# Editing a minibinder against a Sphingobacteriaceae heme-binding protein

How can one small protein complement both exposed aromatic rings and a cluster of positive charges? This site on a heme-binding protein from Sphingobacteriaceae presents both, along with histidines and glutamates that need polar partners when water is displaced.

Target sequence: MTGLAIALLILQFFQPSLNRSDELSAAHIENVYVLPENVKAILVQSCYDCHSNNTRYPWYSRIQPGAWFMAKHIQHGKAEVNFSDFGEYSVRRRRSKFRAMSGQIKNGEMPLWSYTLMHHHAVLSTEDKHILMDWFGRMEDSIK

Starting binder, 63 residues: FLIFFVIMEMIQNKRMVQRIQRELEEEEDEEEIEEKQEHIQRIQQWIQILQFFLNFIIYLIHQ

Computed backbone of the complex, before any changes:
Amino acid sequence: MTGLAIALLILQFFQPSLNRSDELSAAHIENVYVLPENVKAILVQSCYDCHSNNTRYPWYSRIQPGAWFMAKHIQHGKAEVNFSDFGEYSVRRRRSKFRAMSGQIKNGEMPLWSYTLMHHHAVLSTEDKHILMDWFGRMEDSIK
Amino acid sequence: FLIFFVIMEMIQNKRMVQRIQRELEEEEDEEEIEEKQEHIQRIQQWIQILQFFLNFIIYLIHQ
């Protein structure tokens, strides 16, 4: 017990860099496409924390080791798709990203359970899933 | 507690690798293929780090 407590206290001094940007880039998906308001609201609430250059940090998200897990989830999410830099993807890659996102939502693979554990409001309702899947599918078809 | 959370994180990351491998089988764009392969390697490295962390915690508990 004592060794674990000491390790946790020491870990608090090793905080990962915050994922934040003050500017909305020209390549941001909201600047590349006109998003329906309902789609934008869901993305802001449930997706951008891990899939953009600007993450919301509640106070408990800065407590180690949770802060390290959160930083890794953000790193992995941005590697899969980064909505802040979406305009930098080629049209072929954008279609692939939309197809993958639609499939992941359909299969219940996103959002991750660990993310929803820390951000309860990010859970997607059945309606939210249909809204996202419909929009992602329409985008995949339209940008050919 | 902490041990359970680490185990669940490892399981979640292993499932993510399997999903990406399935997506990779259907991917035709060379840039996307390369990115997914690099992403899989990064996730697998993180899983190894989690395994070492879990082993260390278990060792400390048994001390």
């Amino acid at each position: 017990m004592t060794g674990l407590a000491i390790a946790l206290l020491i870990l608090q001094f090793f905080q990962p860099s915050l994922n934040r940007s003050d500017e909305l880039s020209a390549a941001h998906i909201e600047n590349v496409y006109v998003l329906p308001e309902n789609v934008k609201a869901i993305l802001v609430q449930s997706c951008y924390d891990c899939h953009s250059n600007n993450t919301r940090y509640p106070w408990y998200s800065r407590i180690q080791p949770g802060a390290w897990f959160m930083a890794k989830h953000i790193q992995h999410g941005k590697a899969e798709v980064n909505f802040s830099d979406f305009g930098e993807y080629s049209v072929r890659r954008r279609r692939s990203k939309f197809r993958a996102m639609s499939g992941q939502i359909k299969n219940g693979e996103m959002p991750l359970w660990s993310y929803t554990l820390m951000h309860h409001h990010a859970v997607l309702s059945t309606e939210d899933k249909h809204i996202l899947m419909d929009w992602f599918g329409r985008m995949e078809d339209s940008i050919k | 507690f902490l041990i359970f959370f680490v185990i669940m994180e490892m399981i979640q990351n292993k499932r993510m690798v399997q999903r990406i491998q399935r997506e990779l089988e259907e991917e035709e764009d060379e840039e996307e293929i390369e990115e997914k392969q690099e992403h899989i390697q990064r996730i697998q490295q993180w899983i190894q780090i989690l395994q070492f962390f879990l082993n260390f915690i278990i060792y400390l508990i048994h001390q």

The binder has two helices joined by a loop. Helix 1 runs past target W113, L112 and Q104, the loop and the start of helix 2 face target R92, R93 and K97, and helix 2 continues over target H76 and F69. All structures and changes in binding described here are predicted, not measured. Each trial edits the best design so far, called the reference, and is compared with it.

## Trial 1: W46Y

Q: What happens when tryptophan in the middle of helix 2 becomes the smaller tyrosine?

A: Predicted binding is essentially unchanged, and the reference stays. Y46 still lies against target K72 and H76 but trades target F69 for W68, apparently an even exchange of aromatic partners.

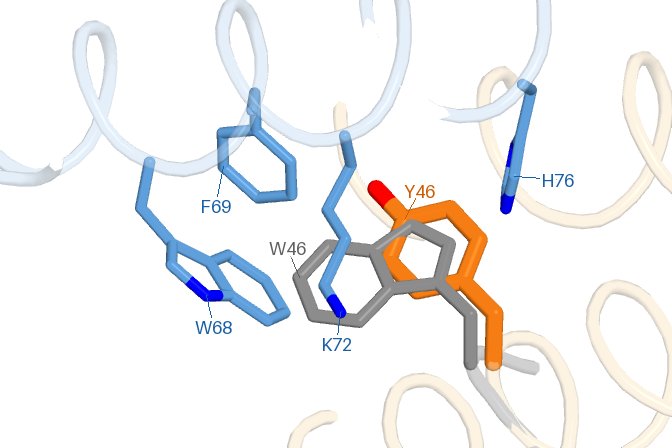
W46Y beside target W68, F69, K72 and H76, with the old side chain gray, the new one orange and target residues blue. Each close-up shows one of several predicted models, with close polar atoms joined by dashes; some don't hold up in repeat predictions, and the text doesn't count them.

## Trial 2: E31M

Q: How does neutral methionine compare with glutamate at the start of helix 2?

A: The edit is predicted to be tolerated, but is not kept. M31 rests against target R93 as E31 does, without the salt bridge. That charge pair seems dispensable, perhaps because other binder glutamates also engage target R93.

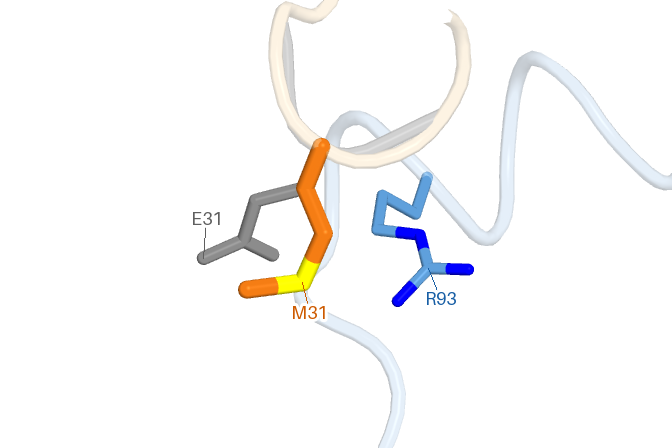
E31M next to target R93.

## Trial 3: H39N

Q: What follows from replacing a histidine ring in helix 2 with a short amide?

A: The modelled interface improves, and this design becomes the reference. N39 keeps the hydrogen bond to the backbone of target H76 and the contact with target A79, but no longer packs against target H76 or E80. Binder I20 now reaches target E80, so the smaller residue may let its neighbors settle better.

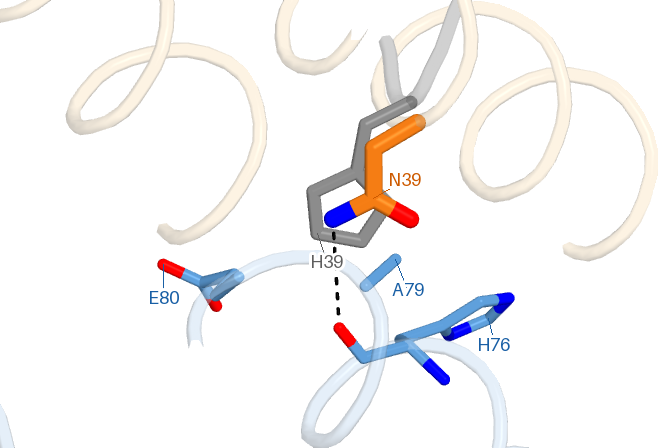
H39N with target H76, A79 and E80.

## Trial 4: N39Q and W46R

Q: What if that amide grows by one carbon while the helix 2 tryptophan becomes arginine?

A: The pair is predicted to impair binding and is dropped. Q39 moves its hydrogen bond from the backbone of target H76 to that of A79. Whereas W46 in this reference touches target W68, F69, K72 and H76, R46 retains only the like-charged K72. Lost aromatic packing is a plausible cause, though neither edit is tested alone.

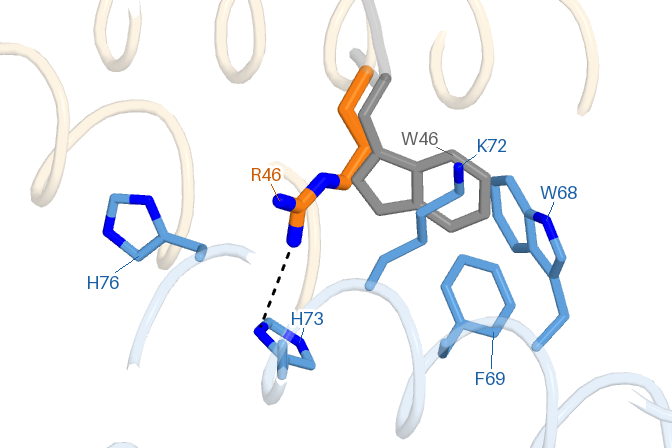
W46R among target W68, F69, K72, H73 and H76.

## Trial 5: Q12L and E27P

Q: How does the design respond to leucine in helix 1 and proline in the loop?

A: Predicted binding is reduced, so the reference stands. Q12 hydrogen-bonds to target S114 and to the backbone of target W113 and S114, whereas nonpolar L12 only leans on W113. P27 gives up the hydrogen bond from E27 to target S96. Either polar loss could be responsible.

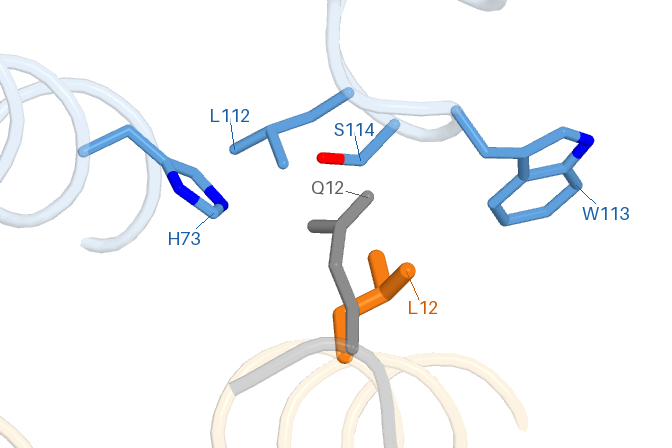
Q12L near target H73, L112, W113 and S114.

## Trial 6: F5R and I49D

Q: What comes of replacing a hydrophobic residue on each helix with a charged one?

A: The combination is computed to be favorable, and both edits enter the reference. R5 keeps the contact of F5 with target F69 but loses target W113, and D49 loses the contact of I49 with target W68. Meanwhile, binder F53 gains target P65 and W68, and binder L60 gains target L4. This new packing along helix 2 may explain the result, but neither edit can be credited separately.

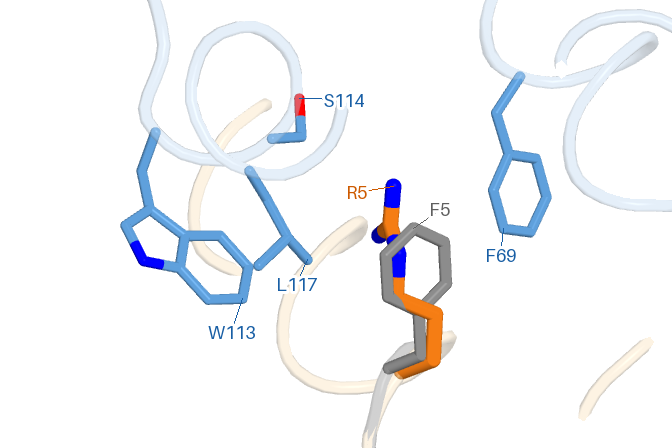
F5R with target F69, W113, S114 and L117.

## Trial 7: M16V and E35R

Q: What is the effect of shortening a helix 1 side chain and reversing a helix 2 charge?

A: The modelled interface deteriorates, and neither edit is kept. M16 packs against target L112, which the shorter V16 only grazes. E35 forms salt bridges with target R93 and K97, while R35 brings a positive charge close to R93. Looser packing and repulsion may both contribute.

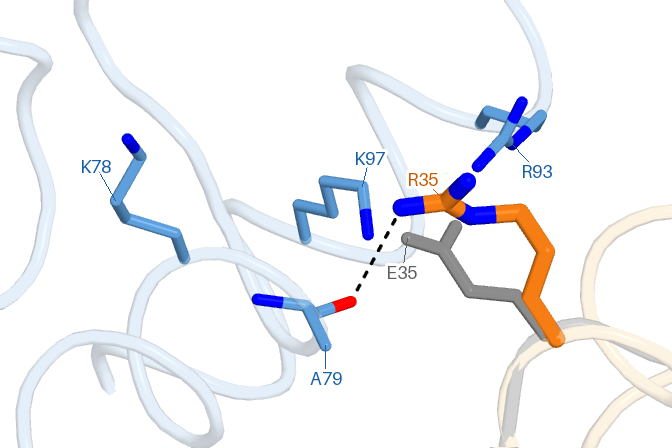
E35R beside target K78, A79, R93 and K97.

## Trial 8: M16K and W46R

Q: How does the binder fare with a new positive side chain in the middle of each helix?

A: These edits are predicted to be severely damaging and are discarded. The variant cannot be placed reliably on the target, so its contacts are unknown. In the reference, M16 covers target L112 and W46 covers target W68, F69, K72 and H76. Charged groups probably suit this largely nonpolar packing poorly.

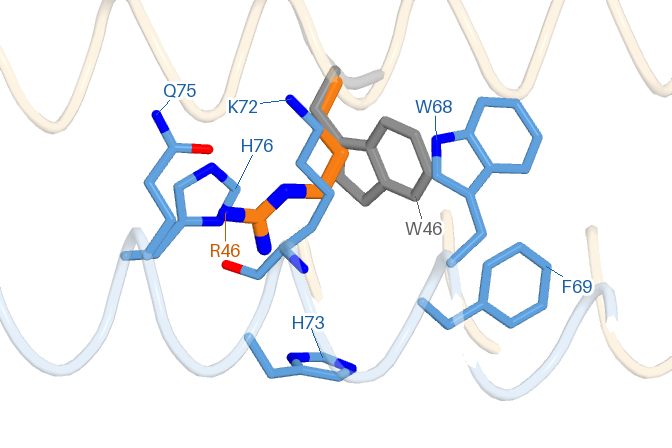
W46R, laid onto the reference pose, near target W68, F69, K72 and H76.

## Trial 9: R5Y and E32W

Q: What if aromatic rings replace a charged residue near the start of each helix?

A: Predicted binding is greatly reduced, and the reference is retained. Y5 adds target W113, S114 and L117 to the F69 contact of R5. W32 lies against target R93 and K97 but cannot form the salt bridges that E32 makes with them. The lost charge pairing may outweigh the added packing, although the edits are not separated.

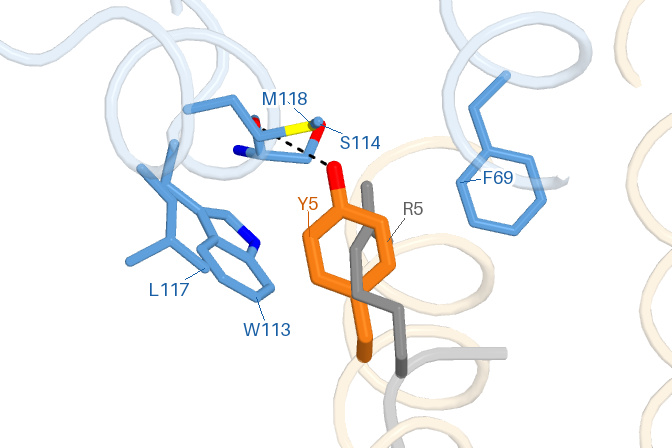
R5Y among target F69, W113, S114, L117 and M118.

## Trial 10: E32R

Q: What does a lone charge reversal at binder position 32 do?

A: It is computed to be strongly unfavorable and is not adopted. No dependable bound arrangement emerges. Arginine would presumably be repelled by target R93 and K97, the salt-bridge partners of E32. Because this edit comes alone, it identifies position 32 as sensitive.

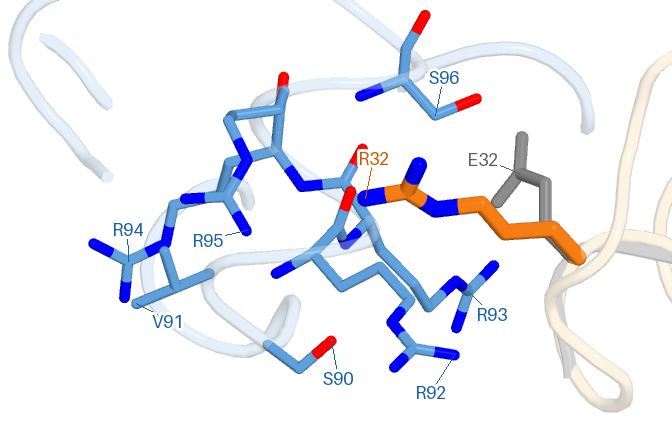
E32R, laid onto the reference pose, beside the target stretch from S90 to S96.

## Trial 11: E28F

Q: How does phenylalanine serve in place of a loop glutamate?

A: The edit is predicted to impair binding and is left behind. E28 only brushes target R92, and F28 only brushes target R92 and S96, so direct contacts explain little. The effect may be indirect, since binder E27, D29 and E31 lose interactions with target S96, R92 and R93, respectively.

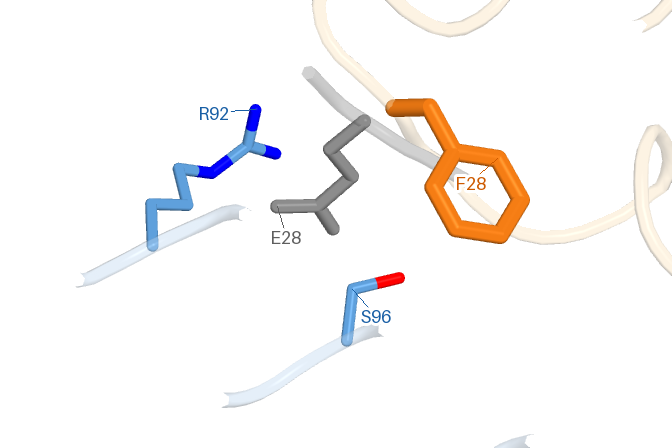
E28F near target R92 and S96.

## Trial 12: E23V

Q: What happens when a glutamate late in helix 1 becomes valine?

A: The modelled interface deteriorates, so E23 stays. V23 touches target A100 and removes a negative charge from beside target E80, but forfeits the hydrogen bond to target Q104. Binder R19 also loses its salt bridge to target E80. This polar network seems worth more than relief from the repulsion.

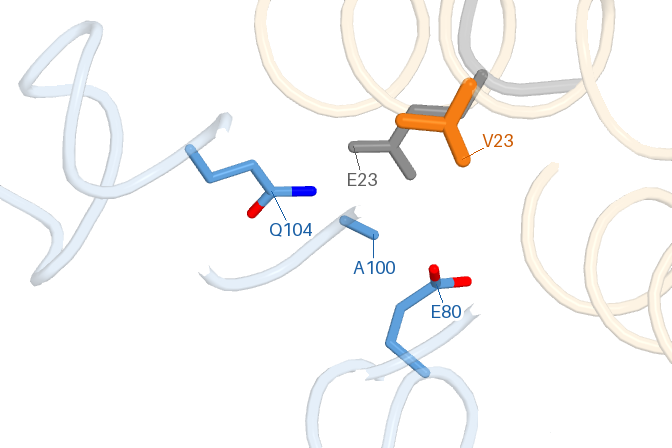
E23V with target E80, A100 and Q104.

## Trial 13: W46Y

Q: How does tyrosine at position 46 fare in a binder now carrying F5R, H39N and I49D?

A: It is predicted to be advantageous and joins the reference. Y46 keeps all the tryptophan's partners, target W68, F69, K72 and H76, while binder D49 and L50 gain contact with target W68. The smaller ring may let helix 2 sit closer. In trial 1 the same edit loses target F69 and brings no gain, so its value appears to depend on the surrounding sequence.

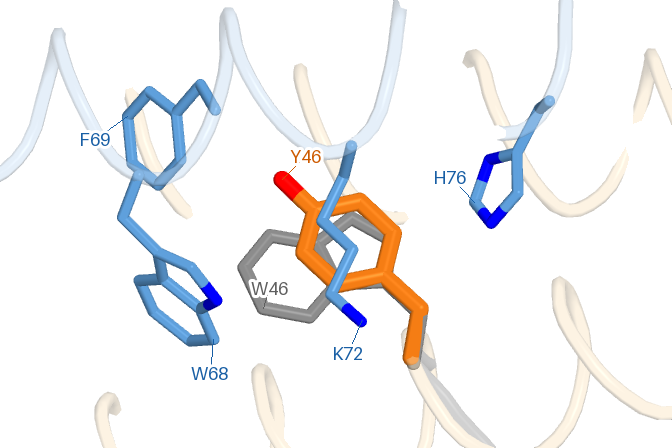
W46Y against target W68, F69, K72 and H76.

## Trial 14: E23M and I57R

Q: What results from methionine late in helix 1 together with arginine late in helix 2?

A: Predicted binding is sharply reduced, and both edits are dropped. M23 loses the hydrogen bond to target Q104 and hardly reaches the surface, while R57 abandons the contact of I57 with target L4. Binder D49 and L50 also lose target W68 and F69, respectively. The cost may thus be shared between the helices.

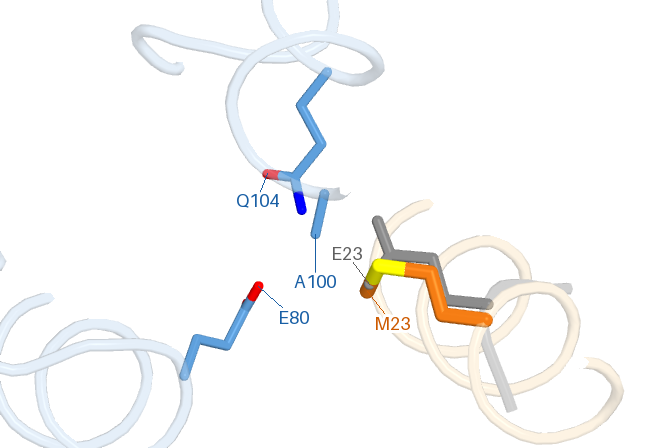
E23M near target E80, A100 and Q104.

## Trial 15: Y46D

Q: What if the ring at binder position 46 gives way to a small acid?

A: The change is computed to be unfavorable, and Y46 remains. D46 gains a salt bridge to target K72 and a hydrogen bond to target H76, but loses target W68 and F69. The new polar bonds apparently do not repay the missing aromatic packing.

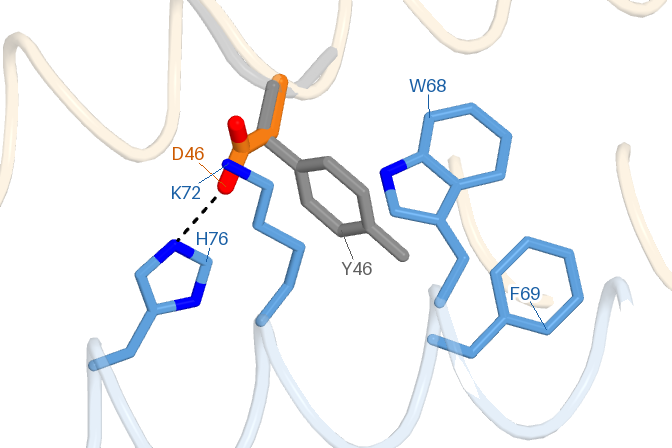
Y46D beside target W68, F69, K72 and H76.

## Trial 16: F52K

Q: How does exchanging a helix 2 phenylalanine for lysine affect the design?

A: Predicted binding is about the same, and the reference keeps F52. Neither side chain makes lasting contact with the target, which probably explains why so large a chemical change matters so little.

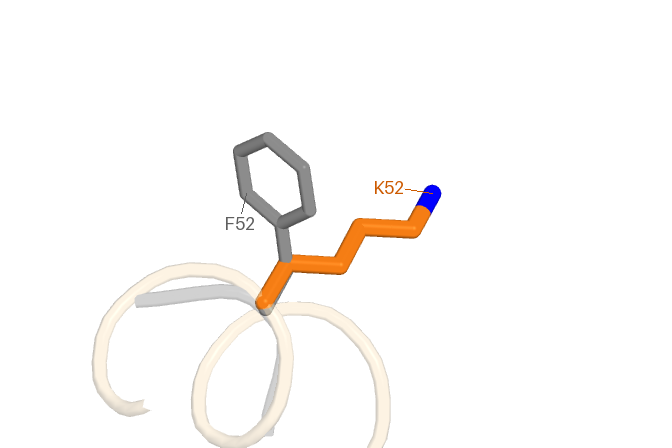
F52K, with no target residue close enough to be drawn.

## Trial 17: E27K

Q: What follows when a loop glutamate becomes positively charged lysine?

A: The edit is predicted to be damaging and is set aside. K27 hydrogen-bonds to target S96 just as E27 does, but binder E32 loses its salt bridges to target R93 and K97. A positive charge near this basic patch may shift the loop and disturb its neighbors.

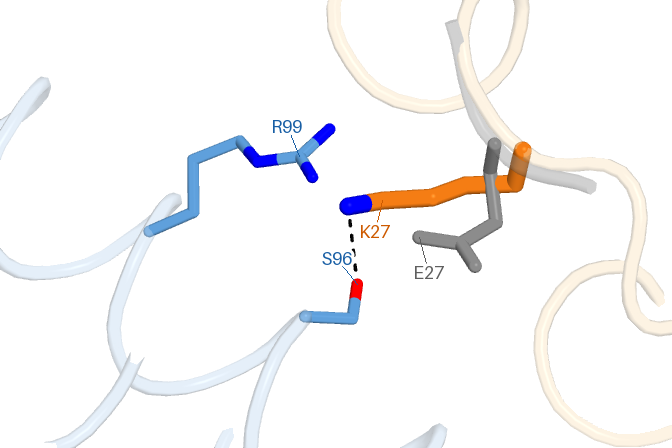
E27K with target S96 and R99.

## Trial 18: L2P and R42E

Q: What do proline at the start of helix 1 and a charge reversal in helix 2 do together?

A: They are predicted to improve binding, and both are carried forward. P2 loses the contacts of L2 with target L8 and P65. E42, like R42, only skims target Q75 and H76, and binder L60 gains target G3. These contacts do not readily explain the gain. A more negative binder may suit the basic site, but neither edit is isolated.

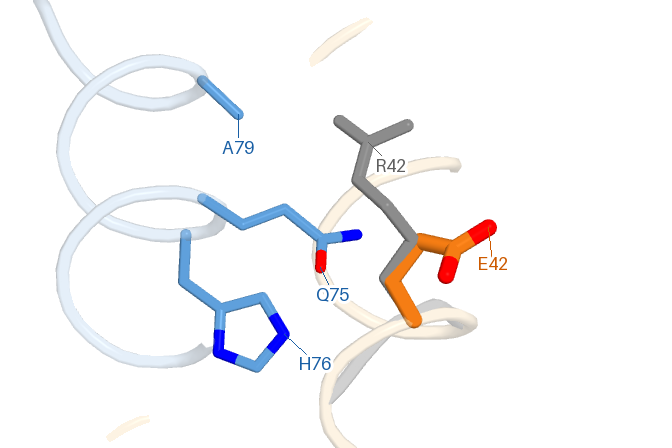
R42E near target Q75, H76 and A79.

## The final design

The best design comes from trial 18 and carries L2P, F5R, H39N, R42E, W46Y and I49D. Its predicted binding is greatly improved over the start, and its interface is modelled with confidence.

Final sequence: FPIFRVIMEMIQNKRMVQRIQRELEEEEDEEEIEEKQENIQEIQQYIQDLQFFLNFIIYLIHQ

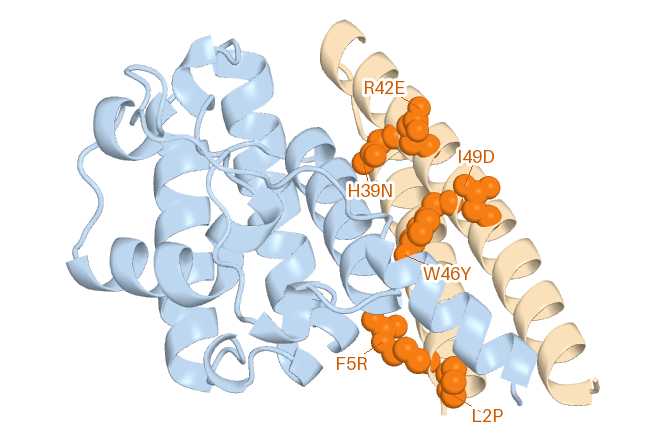
The final complex, with the target pale blue, the binder pale orange and side chains that differ from the start as orange spheres.

## What this target wants from a binder

The predictions favor acidic residues facing target R92, R93 and K97. Binder E32 has the strongest support, E27 and E28 appear to help position the loop, and E35 is implicated only through a paired edit. The charge on binder E31 seems optional.

Against target W68, F69, K72 and H76, they favor an aromatic ring at binder position 46, with tyrosine preferred in the later background. Hydrophobic binder residues L50, F53 and L60 extend the modelled packing toward target P65 and L4.

Elsewhere, they favor a short amide at binder position 39 for the backbone of target H76, and glutamate at 23 for target Q104. Paired edits suggest, less firmly, keeping binder Q12 for target W113 and S114, and binder M16 for target L112.

The predictions argue against positive charge facing the basic patch, a charged residue in place of the ring at binder position 46, and nonpolar replacements for the side chains that hydrogen-bond to the target.